The target is a phosphopantetheine-binding protein from a Caulobacter species.

Target sequence: MSAQAMVKQDGGQDSVRRVLALVDAMLARKQRPAAAPDGDLREAGLSSLDTVNLMLAVEGEFDLFLPQDEMTPENFRSAEAIARLVERVA

Starting minibinder sequence: MSEERRARLRRILELLLETFLAHFEEDSEEAREVRRAHGYGSREEFVAVMQAAVENAEDDEEAMARVIARLARFIRELDELAEERRQ

All structures were computed, and every effect on binding was inferred from those models rather than measured.

The L16A mutant showed poorer predicted binding than the starting design. It trimmed a leucine in the binder's first helix to a methyl group. Neither design could be placed reliably on the target, so no particular contact explained the decline, and the starting design was kept.

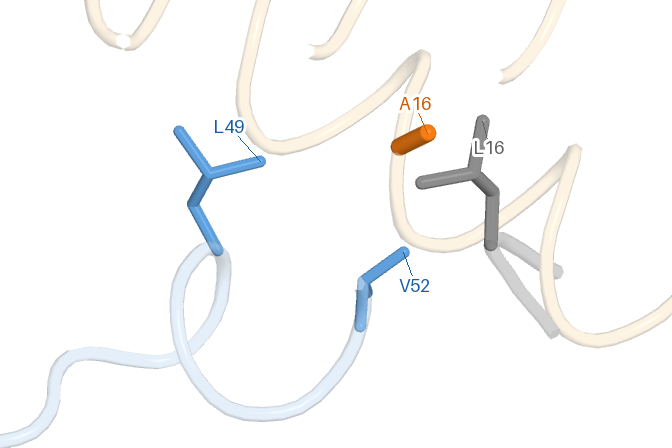
L16A near target Leu49 and Val52, with the old side chain in gray, the new one in orange and target residues in blue. Here and below, any dashes link polar atoms that lie close in one sampled model; the discussion ignores those that don't recur across predictions.

Versus the starting design, R11E/L15V/E18I/D79S was predicted to bind worse. In the first helix it reversed a charge, shortened a leucine and made an acidic position hydrophobic, while in the fourth it exchanged a carboxylate for a hydroxyl. The complex remained ill defined, and the four effects could not be separated.

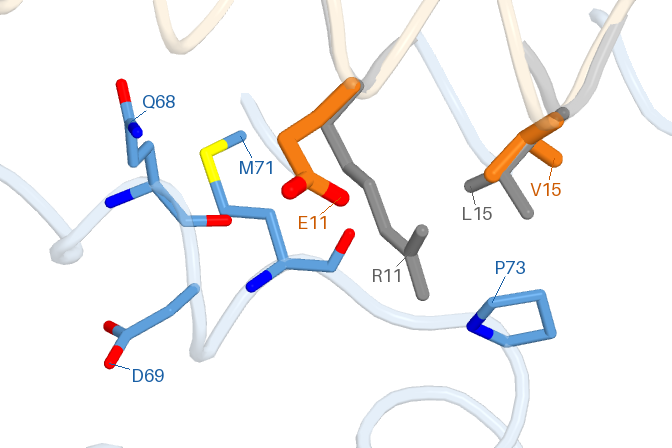
R11E and L15V near target Gln68, Asp69, Met71 and Pro73, with the old binder overlaid on the new pose.

The D79T mutant was expected to bind less strongly. Threonine removed a negative charge from the fourth helix and added a β-branched side chain, which helices generally accommodate less well. No dependable contacts were available to account for the result.

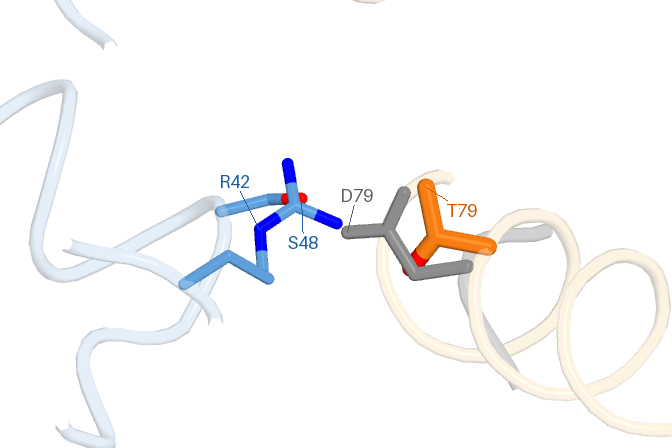
D79T near target Arg42 and Ser48, with the old binder overlaid on the new pose.

The R11E/L16Q/E18I/R86T mutant showed poorer computed binding. It removed positive charges from the first and fourth helices, made position 16 polar and made position 18 hydrophobic. With its placement uncertain, no single mutation could be blamed.

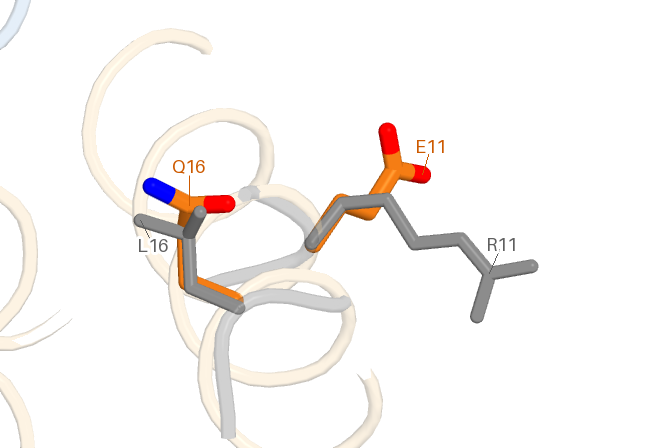
R11E and L16Q, with the old binder overlaid on the new pose and no target residue close enough to draw.

Against the starting design, still the best so far, R11D/E14L was predicted to bind worse. A long basic side chain became short and acidic, and a glutamate one turn away became leucine. All three mutants with an acid at position 11 had now fared worse, though each carried other mutations and lacked a well-defined interface.

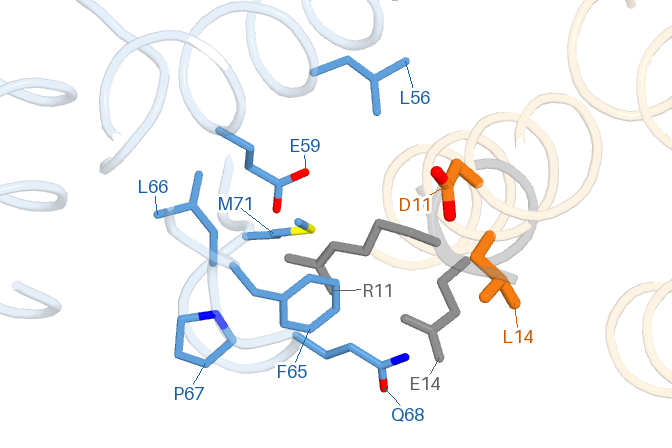
R11D and E14L near target Leu56, Glu59, Phe65, Gln68 and Met71.

The L15F/H23E mutant was expected to bind less strongly. Both mutations lay in the first helix, where one introduced a bulky aromatic ring and the other replaced an imidazole with a carboxylate. The model was too uncertain to show which mattered.

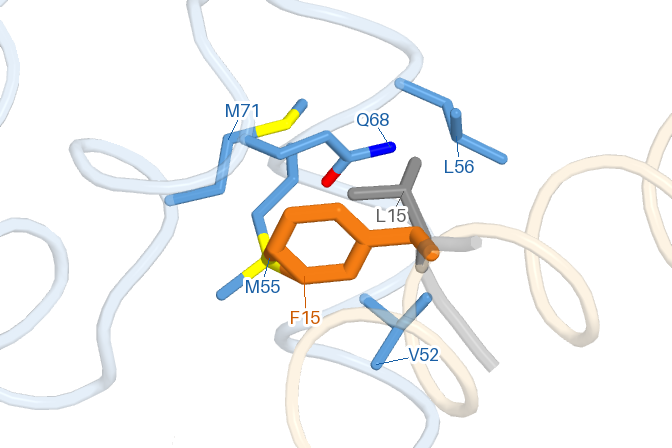
L15F near target Val52, Met55, Leu56, Gln68 and Met71.

The L16F/R86L mutant showed essentially unchanged predicted binding. Enlarging Leu16 and replacing the charge of Arg86 added hydrophobic surface, but the binder still found no definite seat on the target. The starting design stayed in place.

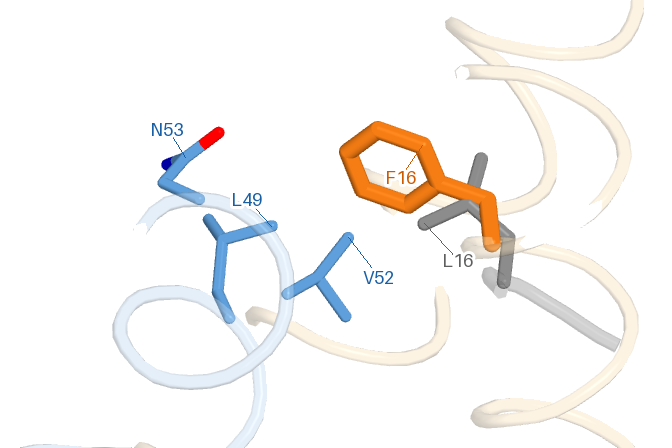
L16F near target Leu49, Val52 and Asn53.

Relative to the starting design, T19R was predicted to bind worse. It put a long, positively charged side chain in place of a small polar one in the first helix. Such a group is costly to bury without a partner, although the unresolved interface could not confirm that explanation.

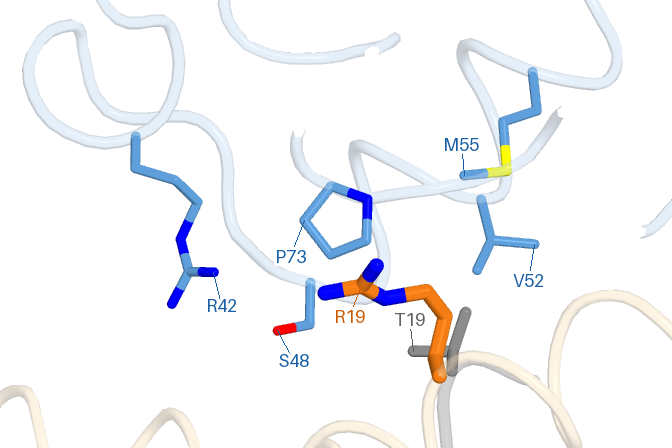
T19R near target Arg42, Ser48, Val52, Met55 and Pro73.

The L16M/D79T mutant was expected to bind less strongly. Methionine kept position 16 hydrophobic while making it more flexible, but did not rescue the threonine mutation already tested alone. Again, no contacts could be trusted.

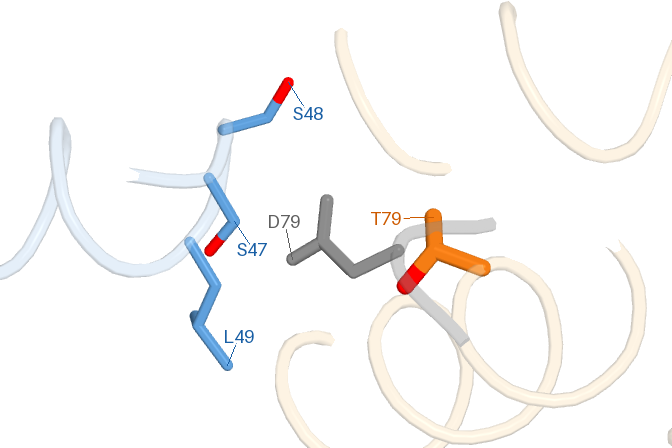
D79T near target Ser47, Ser48 and Leu49.

The L15H mutant showed about the same computed binding as the starting design, and was not adopted. Exchanging leucine for a polar ring left the docking unsettled, so the tie said little about what position 15 preferred.

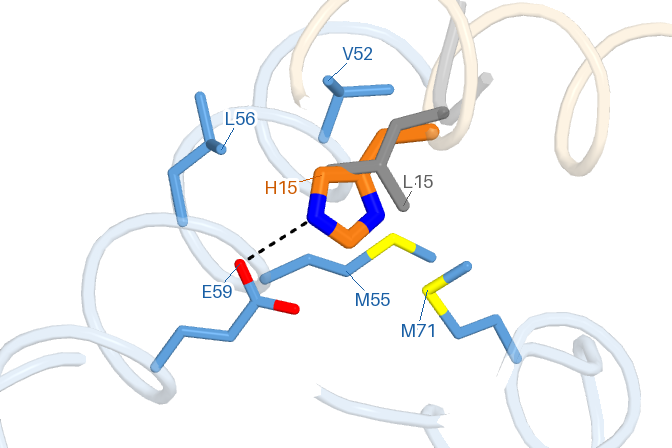
L15H near target Val52, Met55, Leu56, Glu59 and Met71.

Versus the starting design, D79N was predicted to bind worse. Asparagine preserves the shape of aspartate but loses its charge. Together with D79T, this hinted that the carboxylate was useful, though no partner for it could be identified.

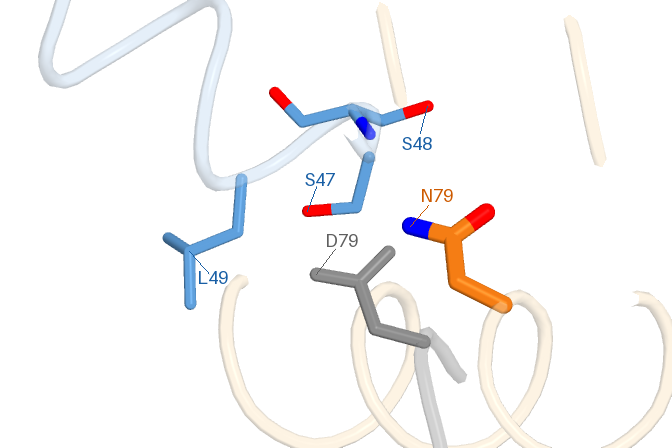
D79N near target Ser47, Ser48 and Leu49.

The L15V/T19V mutant was predicted to bind far more strongly, and became the best design so far. Where Leu15 and Thr19 had had no reliable contacts, the two valines, one turn apart, now sat in a well-defined interface. Binder Val15 nestled against Val52, Met55 and Leu56 of a target helix and Met71 of a target loop, while binder Val19 shared Val52 and Met55.

Valine is close to threonine in shape but has a methyl in place of the hydroxyl, which plausibly suited this nonpolar patch and would fit the poor result with arginine. The shorter side chain at position 15 may have let the helix settle closer. Neither mutation was tested alone, however, and L15V had appeared earlier in an unfavorable combination, so the gain belonged to the pair.

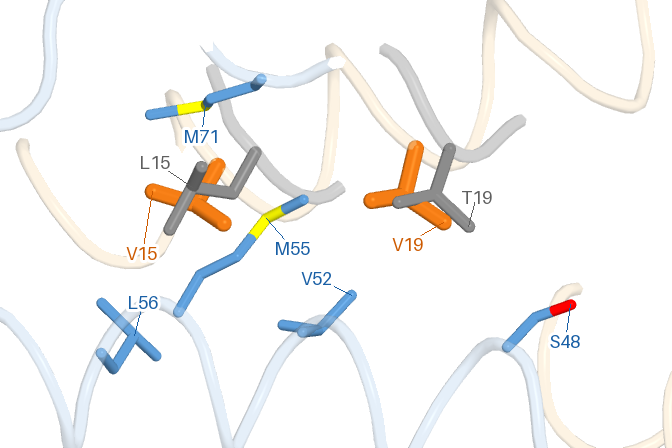
L15V and T19V near target Ser48, Val52, Met55, Leu56 and Met71.

The L16F/A72T/I75H/D79Q mutant, built on the two-valine design, showed much poorer predicted binding and lost its defined placement. Beforehand, binder Leu16 had rested on target Val52, Ala72 had grazed target Leu49, and Ile75 had lain against target Ser48 and Leu49. Binder Asp79 had fitted against target Ser47 and Ser48, hydrogen bonding to Ser48 and to the backbone of Ser48 and Leu49. Greater bulk, a polar replacement for isoleucine or loss of the carboxylate could each have disturbed this arrangement.

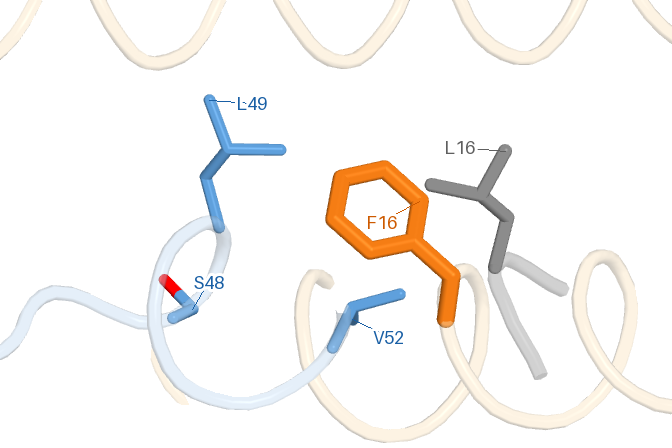
L16F near target Ser48, Leu49 and Val52.

Versus the best design so far, E14N/L16A/H23A/L81A was predicted to bind far worse, with no reliable docking. The alanines cut away the side chain of binder Leu16, which had met target Val52, and that of His23, which had touched and hydrogen bonded to target Ser48. Binder Glu14 had only brushed target Phe65 and Gln68, and Leu81 had no consistent partner. The losses at 16 and 23 were the more obvious suspects, though an effect of L81A on the fold was also possible.

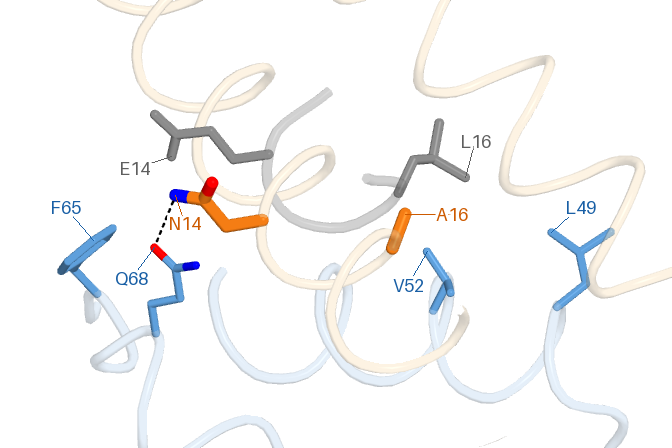
L16A and E14N near target Leu49, Val52, Phe65 and Gln68.

The R11F/I12L/V15Y/I75L mutant was expected to bind far less strongly, and its interface became indistinct. Binder Arg11 had formed a salt bridge with target Glu59, leaned on Phe65 and hydrogen bonded to the backbone of Leu66. Phenylalanine could supply neither polar interaction, and tyrosine may have crowded the hydrophobic site that held Val15. The two leucines also reshaped side chains that had met the target, Ile12 at Leu56 and Ile75 at Ser48 and Leu49. The individual costs remained unknown.

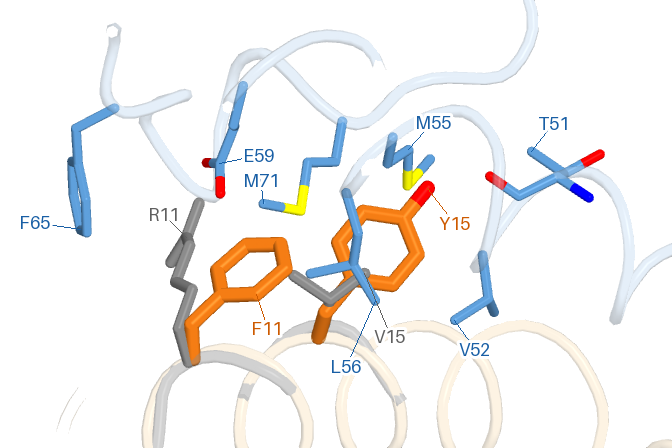
R11F and V15Y near target Val52, Met55, Leu56, Glu59, Phe65 and Met71, with the mutant overlaid on the earlier design's pose.

The D79T mutant, now made in the two-valine design, showed much poorer computed binding. This mutation alone was enough to leave the complex undefined. Aspartate can accept several hydrogen bonds at once, and its charge suits the exposed backbone amides near the start of a helix, as at target Ser48 and Leu49. A threonine hydroxyl probably could not reproduce that network. The inference agreed with the setbacks in every mutant carrying serine, asparagine or glutamine here.

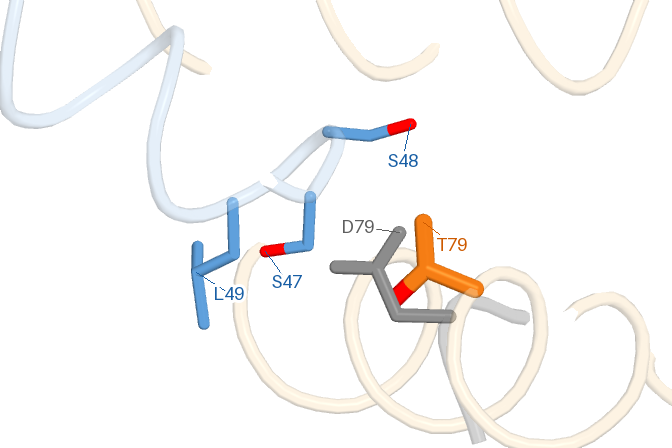
D79T near target Ser47, Ser48 and Leu49, with the mutant overlaid on the earlier design's pose.

Compared with the best design so far, R11H/E83V was predicted to bind far worse, and could no longer be positioned with confidence. Histidine is shorter than arginine and mostly uncharged, making it a poor substitute for bridging target Glu59 and the Leu66 backbone. Binder Glu83, in the fourth helix, had made no lasting contact with the target. Losing Arg11 was therefore the likelier cause, though it was not isolated.

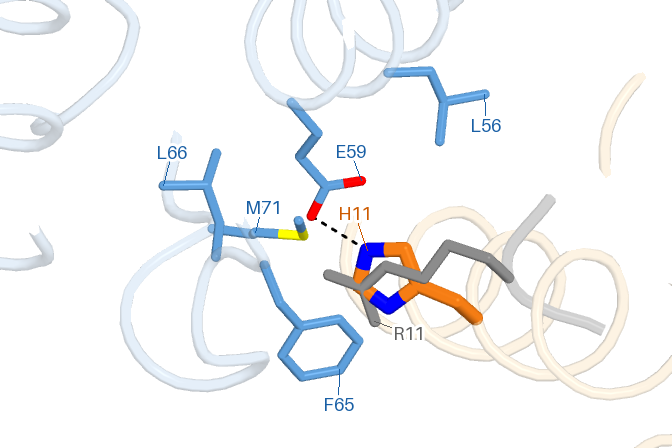
R11H near target Leu56, Glu59, Phe65, Leu66 and Met71.

The A22Q mutant was predicted to bind far more strongly, and replaced the two-valine design as the best so far. Binder Ala22, one turn beyond Val19, had not engaged the target consistently. The longer glutamine reached a target loop and hydrogen bonded to the backbone of Met71. As the only mutation, it could be credited with the gain, probably because it secured a polar group beside the hydrophobic patch.

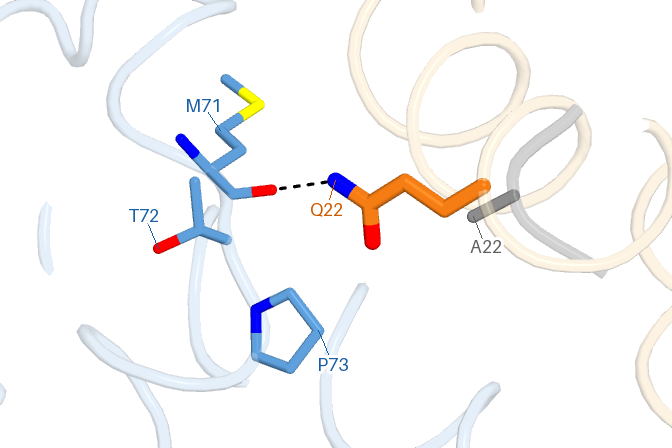
A22Q near target Met71, Thr72 and Pro73.

The S2P/E18I/E26R/A82E mutant, built on the Gln22 design, showed better predicted binding and was carried forward. Binder Glu18 had lain against target Met71, whereas isoleucine met both Met71 and Gln68, offering a nonpolar surface better suited to methionine. In the fourth helix, Ala82 had lacked a regular partner, but glutamate formed a salt bridge with target Arg42. Positions 2 and 26 had no persistent target contacts before or after. The new packing and the ion pair were both plausible contributors, but neither was tested separately.

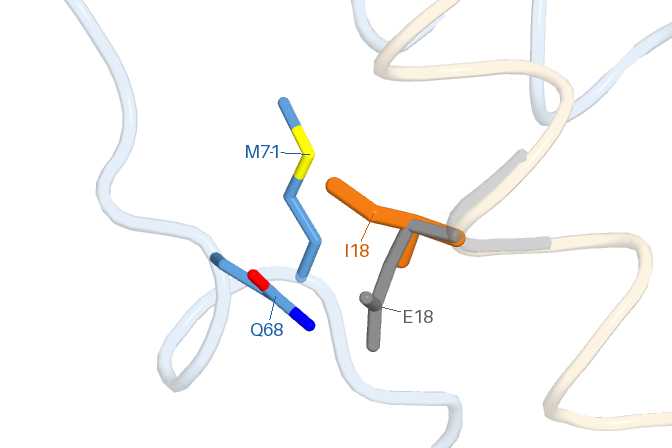
E18I near target Gln68 and Met71.

This design was the best overall, with a confidently modelled interface and far better predicted binding than the start. It carried S2P, L15V, E18I, T19V, A22Q, E26R and A82E.

Final sequence: MPEERRARLRRILEVLLIVFLQHFERDSEEAREVRRAHGYGSREEFVAVMQAAVENAEDDEEAMARVIARLARFIRELDELEEERRQ

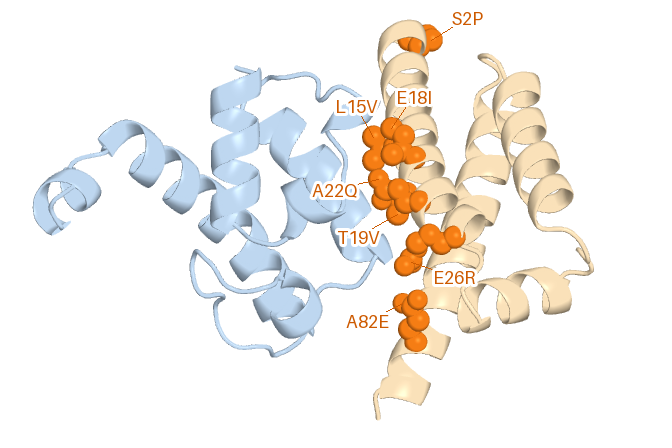
The final complex, with the target in pale blue, the binder in pale orange and side chains that differ from the start as orange spheres.

The predictions favored a binder whose first helix covered the target's Val52, Met55, Leu56 and Met71 with aliphatic side chains. Compact valines at binder positions 15 and 19 formed the center, flanked by Ile12, Leu16 and Ile18, while Ile75 of the fourth helix covered target Leu49.

Around this patch, the models favored polar groups of matching reach and charge. Arginine at binder position 11 served target Glu59 and the Leu66 backbone, glutamine at 22 reached the Met71 backbone, and histidine at 23 met Ser48. Aspartate at 79 had the clearest support among the original residues, and in the final model it hydrogen bonded to target Ser47, Ser48 and the backbone of Ser48 and Leu49. Both it and binder Glu82 paired with target Arg42. Binder Arg86 remained close to that same arginine, a possible repulsion that was never tested on its own.

The predictions argued against replacing Asp79 with a neutral residue or putting arginine at position 19. Less directly, since the evidence came from combined mutations, they discouraged giving up Arg11, stripping back Leu16 and His23, or placing phenylalanine or tyrosine at position 15.